# Redesigning an antibody Fv against a Streptomyces DUF5133 protein

The target is a DUF5133 domain-containing protein from Streptomyces.

Target sequence: MLLPDKSVLAALLRRYRVWEQVVLADPHDPAALRRLEDLAYTLCVLMGRRTVHEAIIEAERYLATDRTVPRTADRRNRQGRS

Starting Fv, with each chain numbered sequentially: VH: QVQLVQSGAEVKKPGASVKVSCKASGYTITDHFLNWMRQAPGQGLEWMGWILLFFGAITYADKFQGRVTFTLDTSISTAYMELSRLRSDDTAVYYCARLGGLTSSAGLTKWGQGTLVTVSS VL: DVVMTQSPLSLPVTLGQPASISCRSSQSLQFSPNIYLLHWYLQKPGQSPQLLIYLASNRAWGVPDRFSGSGSGTDFTLKISRVEAEDVGVYYCMQSLGGRPTFGQGTKLEIK

Predicted starting complex, target first:
Amino acid sequence: MLLPDKSVLAALLRRYRVWEQVVLADPHDPAALRRLEDLAYTLCVLMGRRTVHEAIIEAERYLATDRTVPRTADRRNRQGRS
Amino acid sequence: QVQLVQSGAEVKKPGASVKVSCKASGYTITDHFLNWMRQAPGQGLEWMGWILLFFGAITYADKFQGRVTFTLDTSISTAYMELSRLRSDDTAVYYCARLGGLTSSAGLTKWGQGTLVTVSS
Amino acid sequence: DVVMTQSPLSLPVTLGQPASISCRSSQSLQFSPNIYLLHWYLQKPGQSPQLLIYLASNRAWGVPDRFSGSGSGTDFTLKISRVEAEDVGVYYCMQSLGGRPTFGQGTKLEIK
């Protein structure tokens, strides 16, 4: 099992937050709602959680960690290449 | 038109490894969850895990953790599933399938044609 | 793991008659107010599975309108209004909550 790249995951969360605000401002825009639900679903699958609320909590907890397991100096170099 | 084309049938001895390929066309293979399943003869479908290379993320089903490895060669749009320490009960047809987005047909929307792996002494 | 239970497991049907397959999950498959992560597949003899119904009730592209899906929460149904010869095969329900799919045992539909 490989956990998601933190910078890519953080970008996904930022996109979710942006579209969340777009939908709140215009809740009858079906295209914006579709976009938000697609992002929510992707977060759920990626984090292995059944609801977007749980997925966001898990993603934020993961992003807040200072190290990944297993820990090696070369791990940061290899992740930067992907 | 999304297509997934898998490698041909394999016959292996117990203890060996097998590597099944899945070549994607019609989409960017790195940007979608690619799932692996198997189906033993006369049996139902069993999920093995997924890879999403854009995020550098891989999930293996608990049953296969430690025996299965997913890789992807982006230069030829090909995913690989390698199963090690084969046993006779690993005899099955192995499938790759793309997980769809919510608004574009959720679920496992496109499947490869399957790869029969036979493990016998 | 979410357990998916299908009934019946064997379904002999007379051509032109309706058929109905039940799928029950061990927990709710609701993703959002109107979205259930429940999908139906048909595996025809000698073929890979093909998607019939996604999100409980949506027909996949090219699927005839004699196929319909319904249900909510933990109880879902696939209906075929008039069974045709090409409908023979094994039907599977699948849930996709959290991106960890599980399948029902399968329902073998055959013409009697």
């Amino acid at each position: 099992m490989l956990l998601p790249d933190k910078s890519v995951l953080a970008a996904l969360l930022r996109r979710y937050r942006v579209w969340e605000q777009v939908v709140l401002a215009d809740p009858h825009d079906p295209a914006a709602l579709r976009r938000l639900e697609d992002l929510a679903y992707t977060l759920c699958v990626l984090m292995g959680r059944r609801t977007v609320h749980e997925a966001i909590i898990e993603a934020e907890r993961y992003l807040a960690t200072d190290r990944t397991v297993p820990r090696t100096a070369d791990r940061r170099n290899r992740q930067g290449r992907s | 038109q999304v297509q997934l084309v898998q490698s041909g049938a394999e016959v292996k001895k117990p203890g060996a490894s097998v590597k099944v390929s899945c070549k994607a066309s019609g989409y960017t293979i790195t940007d979608h969850f690619l799932n692996w399943m198997r189906q033993a003869p006369g049996q139902g479908l069993e999920w093995m895990g997924w890879i999403l290379l854009f995020f550098g993320a891989i999930t293996y089903a608990d049953k296969f953790q430690g025996r299965v490895t997913f890789t992807l060669d982006t230069s030829i749009s090909t995913a690989y599933m390698e199963l090690s320490r084969l046993r006779s009960d690993d005899t099955a047809v192995y499938y790759c399938a793309r997980l769809g987005g919510l608004t574009s047909s959720a679920g496992l929307t496109k499947w490869g044609q399957g790869t029969l792996v036979t493990v016998s002494s | 793991d979410v357990v998916m239970t299908q009934s019946p497991l064997s379904l002999p049907v007379t051509l032109g008659q309706p058929a109905s397959i039940s799928c029950r999950s061990s927990q709710s498959l609701q993703f959002s107010p109107n979205i259930y992560l429940l999908h139906w597949y048909l595996q025809k003899p000698g073929q890979s599975p093909q998607l019939l119904i996604y999100l409980a009730s949506n027909r996949a592209w090219g699927v005839p309108d004699r196929f319909s899906g319904s249900g909510s929460g933990t109880d879902f149904t696939l209906k075929i209004s008039r069974v045709e010869a090409e409908d023979v095969g094994v039907y599977y329900c699948m849930q996709s909550l959290g991106g960890r799919p599980t399948f029902g045992q399968g329902t073998k539909l055959e013409i009697k």

All structures and changes in binding described here come from computation, not from measurement.

## Heavy-chain G101R

Heavy-chain G101, in the CDR-H3 loop, only grazes target D38. With arginine in its place, the variant's predicted affinity for the target increases. R101 rests against target Y41 and forms a hydrogen bond with target T42. A long, positively charged side chain probably suits this polar spot near the acidic D38, where glycine has no side chain to offer. This variant becomes the working design.

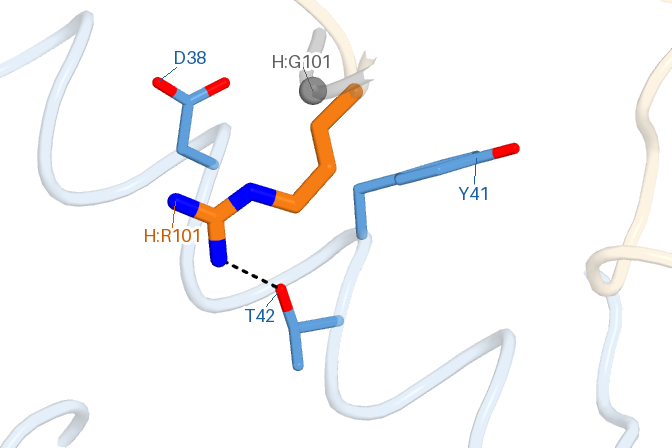
Heavy-chain G101R, with the old residue in gray, the new side chain in orange and target D38, Y41 and T42 in blue. These views use one predicted model apiece and draw its polar contacts as dashes; a bond that most other predictions lack is treated as absent in the text.

## Heavy-chain F55P and L102K

Heavy-chain F55, in CDR-H2, nestles among target P4, V8, L9, L12 and L46 and shares a backbone hydrogen bond with D5. Heavy-chain L102, in CDR-H3, lies against target E37 and Y41 and makes a backbone hydrogen bond to D38. Introducing F55P and L102K greatly decreases predicted affinity.

The binder shifts on the target. P55 loses target L9 and L12, while K102 contacts only target D38. Lost hydrophobic packing is a likely cause, though the cost cannot be divided between the swaps. Neither is kept.

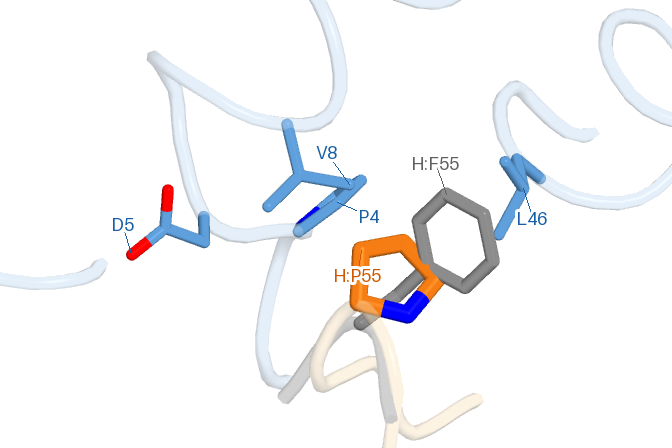
Heavy-chain F55P beside target P4, D5, V8 and L46, with the old binder laid onto the new pose.

## Heavy-chain T109D and light-chain S96T

Heavy-chain T109, in CDR-H3, has no lasting contact with the target, and light-chain S96, in CDR-L3, makes a backbone hydrogen bond to target Y41. With T109D and S96T, the modelled grip is about as tight as before.

D109 makes no steady contact either, and T96 hydrogen-bonds to target Y41. Target D38 gains a salt bridge with heavy-chain R101 but loses its hydrogen bonds with heavy-chain T103, changes that may cancel. The working design stays as it is.

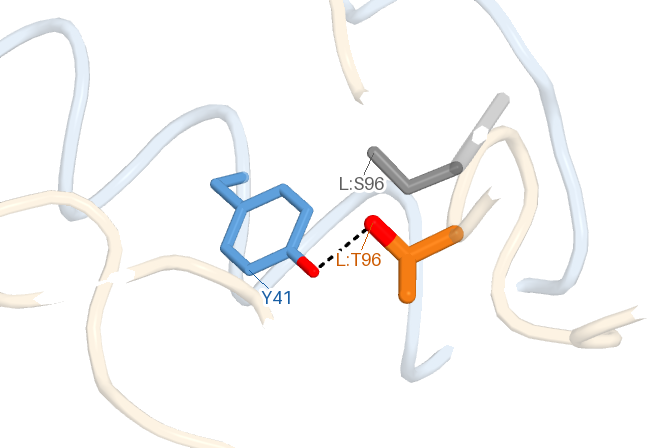
Light-chain S96T beside target Y41.

## Light-chain S96T alone

Here S96T is the only swap, adding a methyl group to the light-chain residue whose backbone bonds to target Y41. Predicted binding falls far below that of the working design, and the swap is dropped.

T96 keeps the backbone bond and adds another hydrogen bond to target Y41, while heavy-chain F55 loses touch with target P4. These small changes do not readily explain so large a loss. Comparison with the previous variant suggests that heavy-chain T109D offsets the penalty, by a route that is unclear.

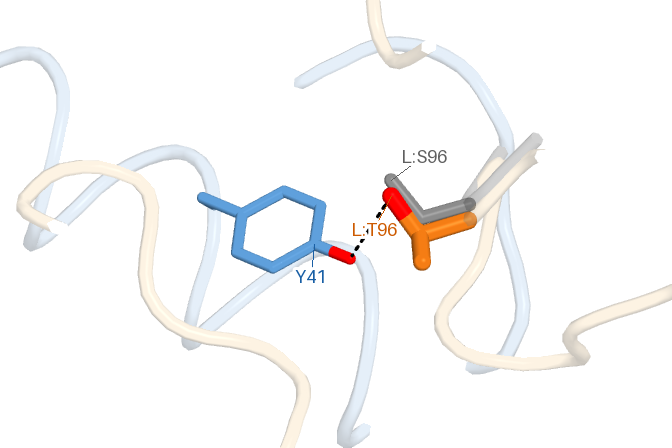
The single light-chain S96T swap, shown with target Y41.

## Heavy-chain R101Y

Tyrosine replaces heavy-chain R101, which leans on target Y41 and hydrogen-bonds to T42. Against the working design, the R101Y variant loses on predicted affinity.

Y101 still meets target Y41 but lacks the bond to T42. A new hydrogen bond from heavy-chain S104 to target D38 does not make up the difference. Arginine's charge or polar tip seems to matter more than bulk, and R101 stays.

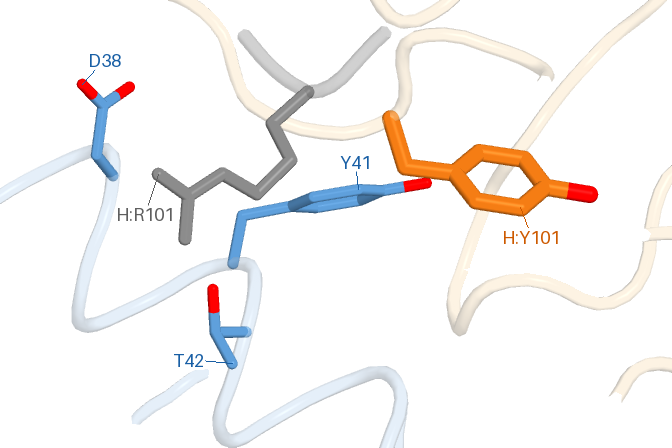
Heavy-chain R101Y with target D38, Y41 and T42.

## Light-chain P101F

Light-chain P101, in CDR-L3, makes no steady contact with the target. The P101F variant's predicted affinity is roughly maintained. The new ring only brushes target Y41 and V45, probably burying too little surface to matter. Heavy-chain L52 also meets target L46, and light-chain Q27 meets target R50, without evident benefit. The swap is not carried forward.

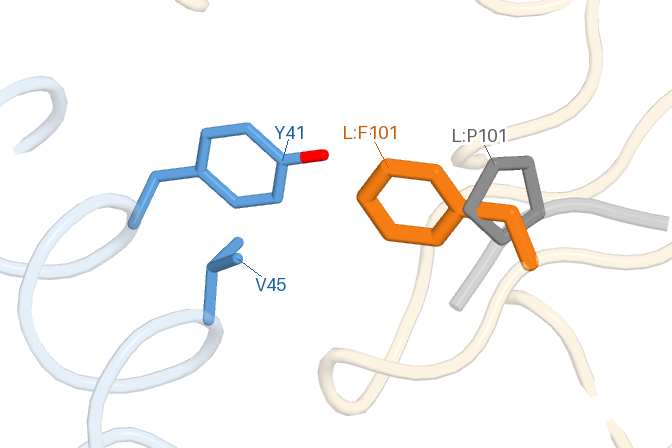
Light-chain P101F near target Y41 and V45.

## Heavy-chain R101Y and light-chain R100H

R101Y again replaces the heavy-chain partner of target Y41 and T42, now together with light-chain R100H, at a CDR-L3 position that skims target M1. Introducing the pair sharply decreases predicted affinity.

The variant cannot be placed reliably on the target, so its contacts are unknown. It fares worse than R101Y alone, which suggests an added cost from R100H, at least in this combination. Both arginines are retained.

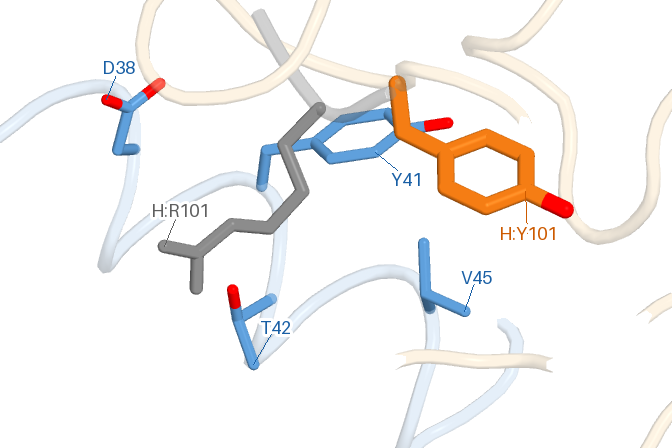
Heavy-chain R101Y laid onto the earlier design's pose, with target D38, Y41, T42 and V45.

## Heavy-chain L102M

Heavy-chain L102 touches target E37 and Y41 and has a backbone hydrogen bond to D38. The L102M variant's computed grip is neither clearly tighter nor looser than before. Methionine preserves the packing, although the backbone bond disappears. One medium-sized hydrophobic side chain apparently substitutes for another here, and the working design keeps leucine.

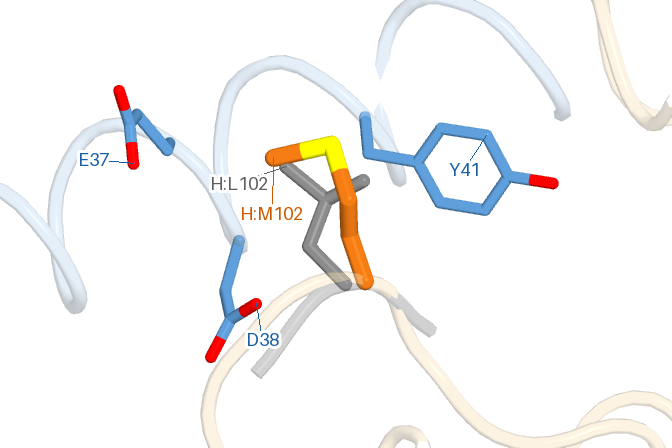
Heavy-chain L102M with target E37, D38 and Y41.

## Heavy-chain F55T and light-chain G98E

Heavy-chain F55 covers the hydrophobic patch around target V8, L9 and L46. Light-chain G98, in CDR-L3, lies just within reach of target C44, V45, G48, R49 and R50. With F55T and G98E on the binder, predicted binding is far down on the working design.

No dependable pose emerges. Threonine may be too small and polar for the patch, or glutamate may crowd a space that fits glycine. Both swaps are discarded.

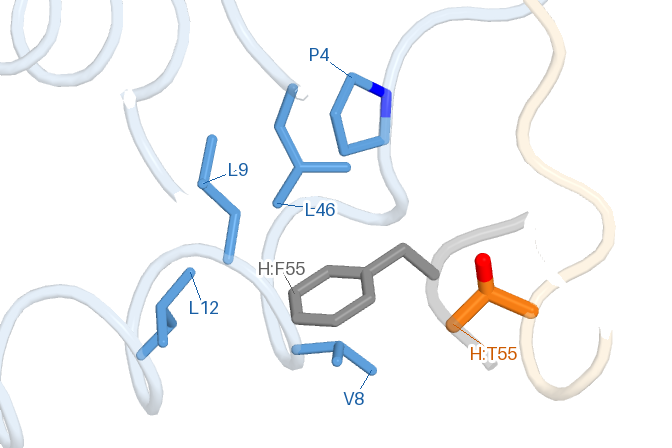
Heavy-chain F55T laid onto the earlier design's pose, with target P4, V8, L9, L12 and L46.

## Heavy-chain T103S and light-chain N34G

Heavy-chain T103, in CDR-H3, sits against target R34 and D38 and hydrogen-bonds to D38 through both backbone and side chain. Light-chain N34, in CDR-L1, has no stable target contact. Against the working design, the variant with T103S and N34G wins on predicted affinity.

S103 keeps the hydrogen bonds and the contact with target R34, so threonine's methyl group appears dispensable. G34 makes no steady contact, but heavy-chain L99 now reaches target Y41. The smaller residues may let the loops settle more closely, though neither swap can be credited alone. Both join G101R in the working design.

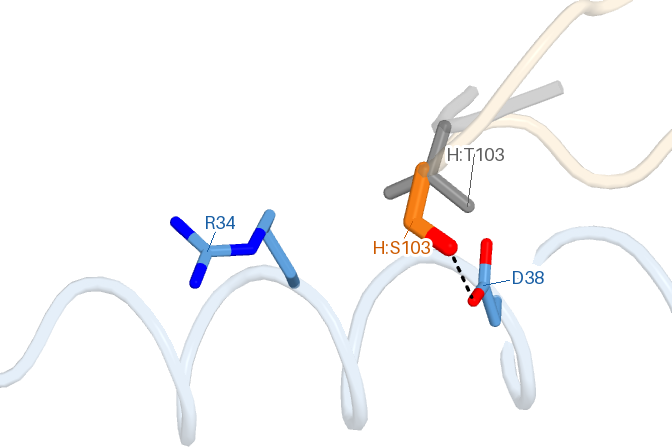
Heavy-chain T103S with target R34 and D38.

## Light-chain I35K and S96T

Light-chain I35, in CDR-L1, makes only glancing contact with target E37, while light-chain S96 now bonds to target Y41 through both backbone and side chain. With I35K and S96T, predicted affinity is about maintained.

The pose moves, K35 forms a salt bridge with target E37, and T96 keeps only the side-chain bond to target Y41. The salt bridge may offset a cost from threonine, but I35K is not tested alone. Neither swap is adopted.

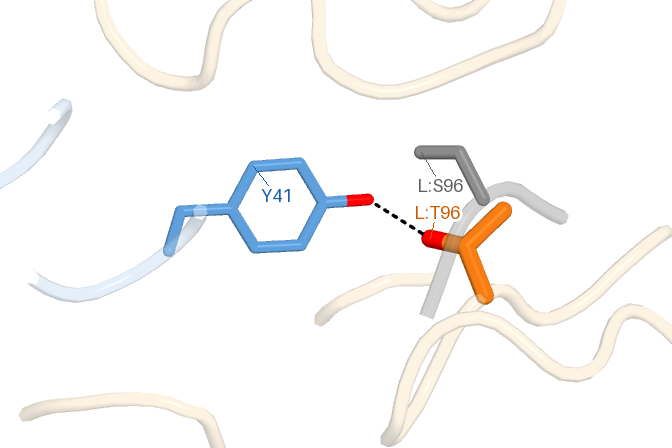
Light-chain S96T next to target Y41.

## Heavy-chain I58F

Heavy-chain I58, in CDR-H2, packs against target L2, and their backbones share a hydrogen bond. Introducing I58F decreases the binder's predicted affinity.

F58 gives up both interactions and rests on target M1, which loses its contact with heavy-chain Y60. The larger ring probably disturbs the backbone pairing with the target's N-terminus. Isoleucine stays.

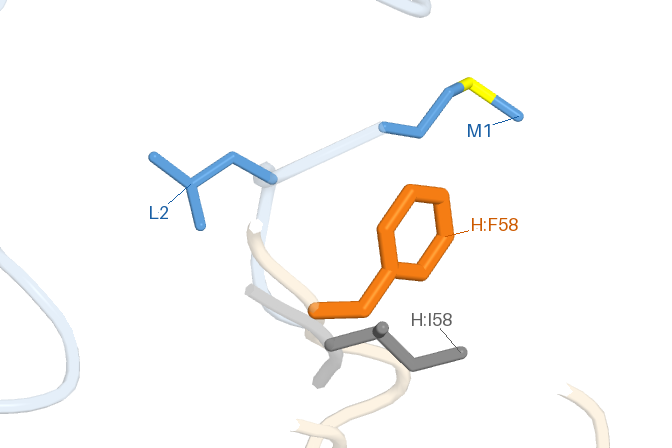
Heavy-chain I58F with target M1 and L2.

## Light-chain G99R

Light-chain G99, in CDR-L3, lightly touches target V45. The G99R variant's predicted grip is much looser than before, and its position on the target is uncertain. Arginine may find no room here, or the loop may need a backbone shape that glycine adopts more easily. The working design keeps G99.

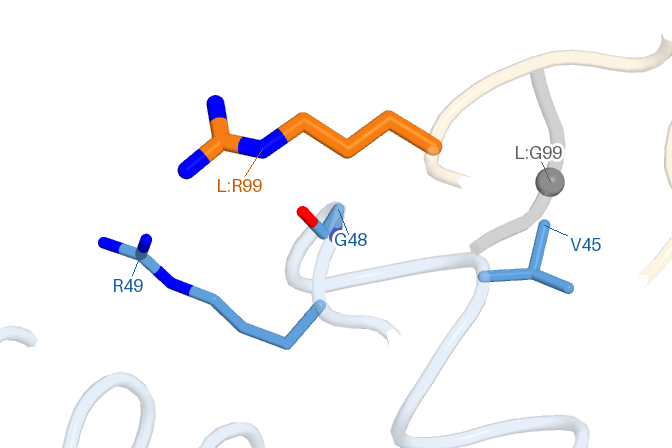
Light-chain G99R laid onto the earlier design's pose, with target V45, G48 and R49.

## Heavy-chain F55Y and light-chain F31L

F55Y adds a hydroxyl group to the heavy-chain ring lying on target P4, V8, L9, L12 and L46. F31L removes a light-chain ring in CDR-L1 that covers target A40, Y41 and C44. Predicted binding drops steeply relative to the working design.

There is no trustworthy pose to inspect. Burying a hydroxyl among nonpolar residues could be costly, as could leucine's smaller surface. Neither swap is kept.

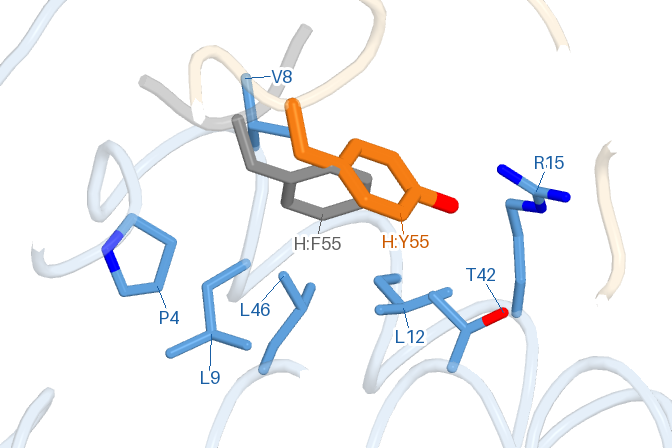
Heavy-chain F55Y with target P4, V8, L9, L12, R15, T42 and L46.

## Heavy-chain R101T and S103T

In the current working design, heavy-chain R101 only grazes target D38, while heavy-chain S103 contacts target R34 and hydrogen-bonds to D38. Against that design, the variant with R101T and S103T loses on predicted affinity and is set aside.

T101 meets target Y41, and T103 adds packing against target D38. However, heavy-chain L99 loses target Y41, heavy-chain L102 loses its backbone bond to target D38, and light-chain S96 loses its side-chain bond to target Y41. One or both branched threonines may unsettle their neighbors.

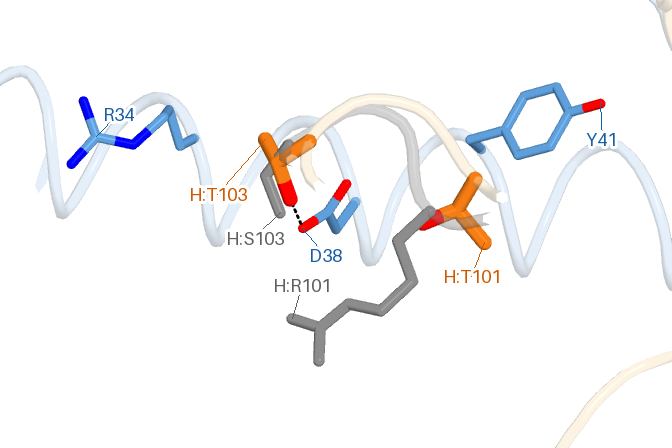
Heavy-chain R101T and S103T with target R34, D38 and Y41.

## Heavy-chain A57W

Heavy-chain A57, in CDR-H2, sits against target P4. The A57W variant's predicted affinity for the target decreases.

Tryptophan reaches target P4, L9, L46 and Y62 and hydrogen-bonds to the backbone of D5. Yet the pose changes, with heavy-chain F54 losing target V8 and heavy-chain F55 losing target P4 and L9. The large ring seems to compete for a patch that its neighbors already fill well. Alanine is retained.

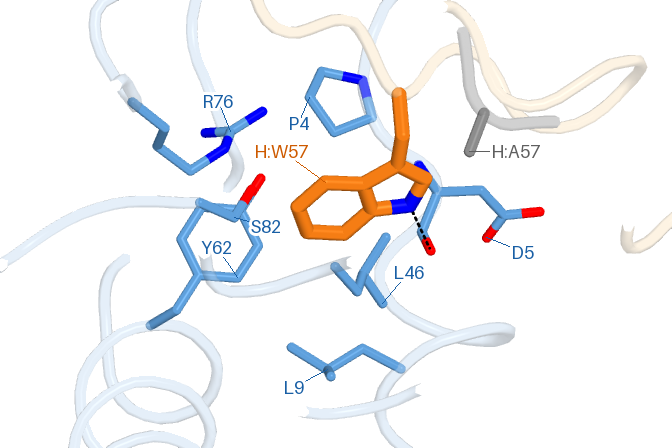
Heavy-chain A57W with target residues including P4, D5, L9, L46 and Y62.

## Light-chain F31N and S96R

Light-chain F31 lies across target A40, Y41 and C44, and light-chain S96 hydrogen-bonds to that same tyrosine. Introducing F31N and S96R greatly decreases predicted affinity.

The complex has no well-defined pose. Asparagine would offer less nonpolar surface and arginine might crowd target Y41, but the two effects cannot be separated. The working design is unchanged.

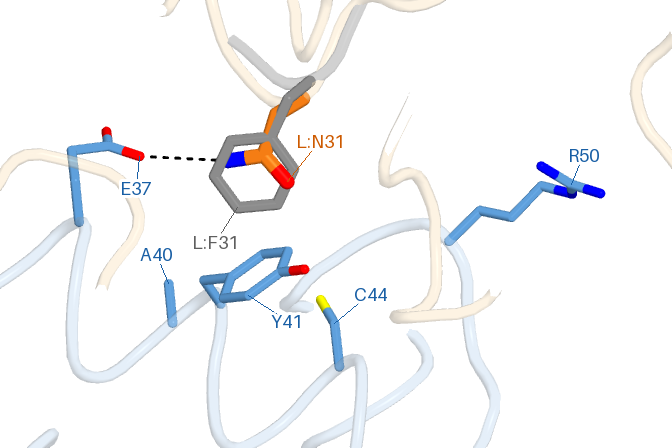
Light-chain F31N with target E37, A40, Y41, C44 and R50.

## Heavy-chain F55R and light-chain F31E

These swaps put charges in place of heavy-chain F55, on the patch around target V8 and L46, and light-chain F31, on target A40, Y41 and C44. The variant's modelled grip is far looser than before.

No reliable binding arrangement is found. Charged groups are costly to bury against nonpolar surfaces, which could explain a loss at either site. Neither swap is carried forward.

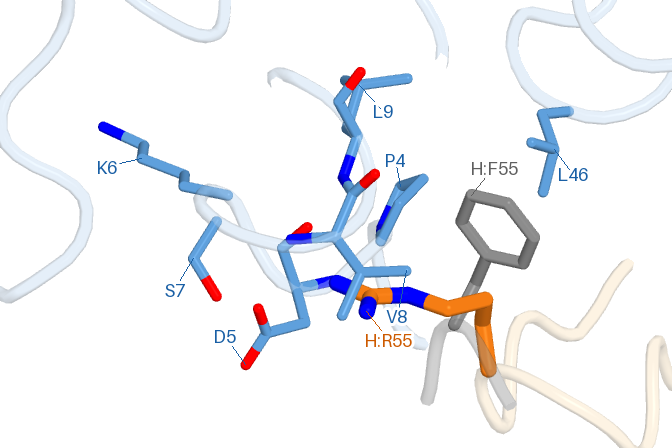
Heavy-chain F55R laid onto the earlier design's pose, with target residues including P4, D5, V8, L9 and L46.

## The final design: heavy-chain G101R and T103S, light-chain N34G

The best design overall carries these three swaps. It is predicted to bind far better than the starting Fv, and its interface is modelled with confidence.

Final sequence: VH: QVQLVQSGAEVKKPGASVKVSCKASGYTITDHFLNWMRQAPGQGLEWMGWILLFFGAITYADKFQGRVTFTLDTSISTAYMELSRLRSDDTAVYYCARLGRLSSSAGLTKWGQGTLVTVSS VL: DVVMTQSPLSLPVTLGQPASISCRSSQSLQFSPGIYLLHWYLQKPGQSPQLLIYLASNRAWGVPDRFSGSGSGTDFTLKISRVEAEDVGVYYCMQSLGGRPTFGQGTKLEIK

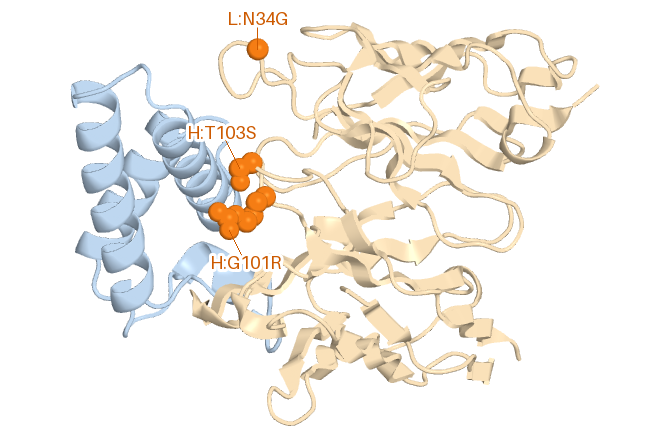
The whole final complex, with the target in pale blue, the binder in pale orange and side chains that differ from the start as orange spheres.

## What this target wants from a binder

The predictions favor hydrophobic cover in two places. Heavy-chain F55 spans target P4, V8, L9, L12 and L46, supported by heavy-chain F33, W50 and F54, while light-chain F31 covers target A40, Y41 and C44. Every replacement of F55 or F31 fares much worse, although each comes with a second swap. Near the target's N-terminus, the models prefer a small heavy-chain A57 and an aliphatic heavy-chain I58 that pairs with the backbone of target L2.

Along the target helix from R34 to T42, the favored heavy-chain residues are arginine at 101, leucine or methionine at 102, and a small hydroxyl-bearing residue at 103, with serine doing best in company with light-chain G34. Arginine's contacts vary between models, so the source of its advantage remains uncertain. Target Y41 is a hub, met by heavy-chain L99 and L102 and light-chain F31, L37 and S96.

The predictions argue against polar or charged replacements for the two central phenylalanines, large rings at heavy-chain 57 and 58, and added bulk at light-chain 96 and 99. They favor side chains that fit without disturbing the contacts their neighbors already make.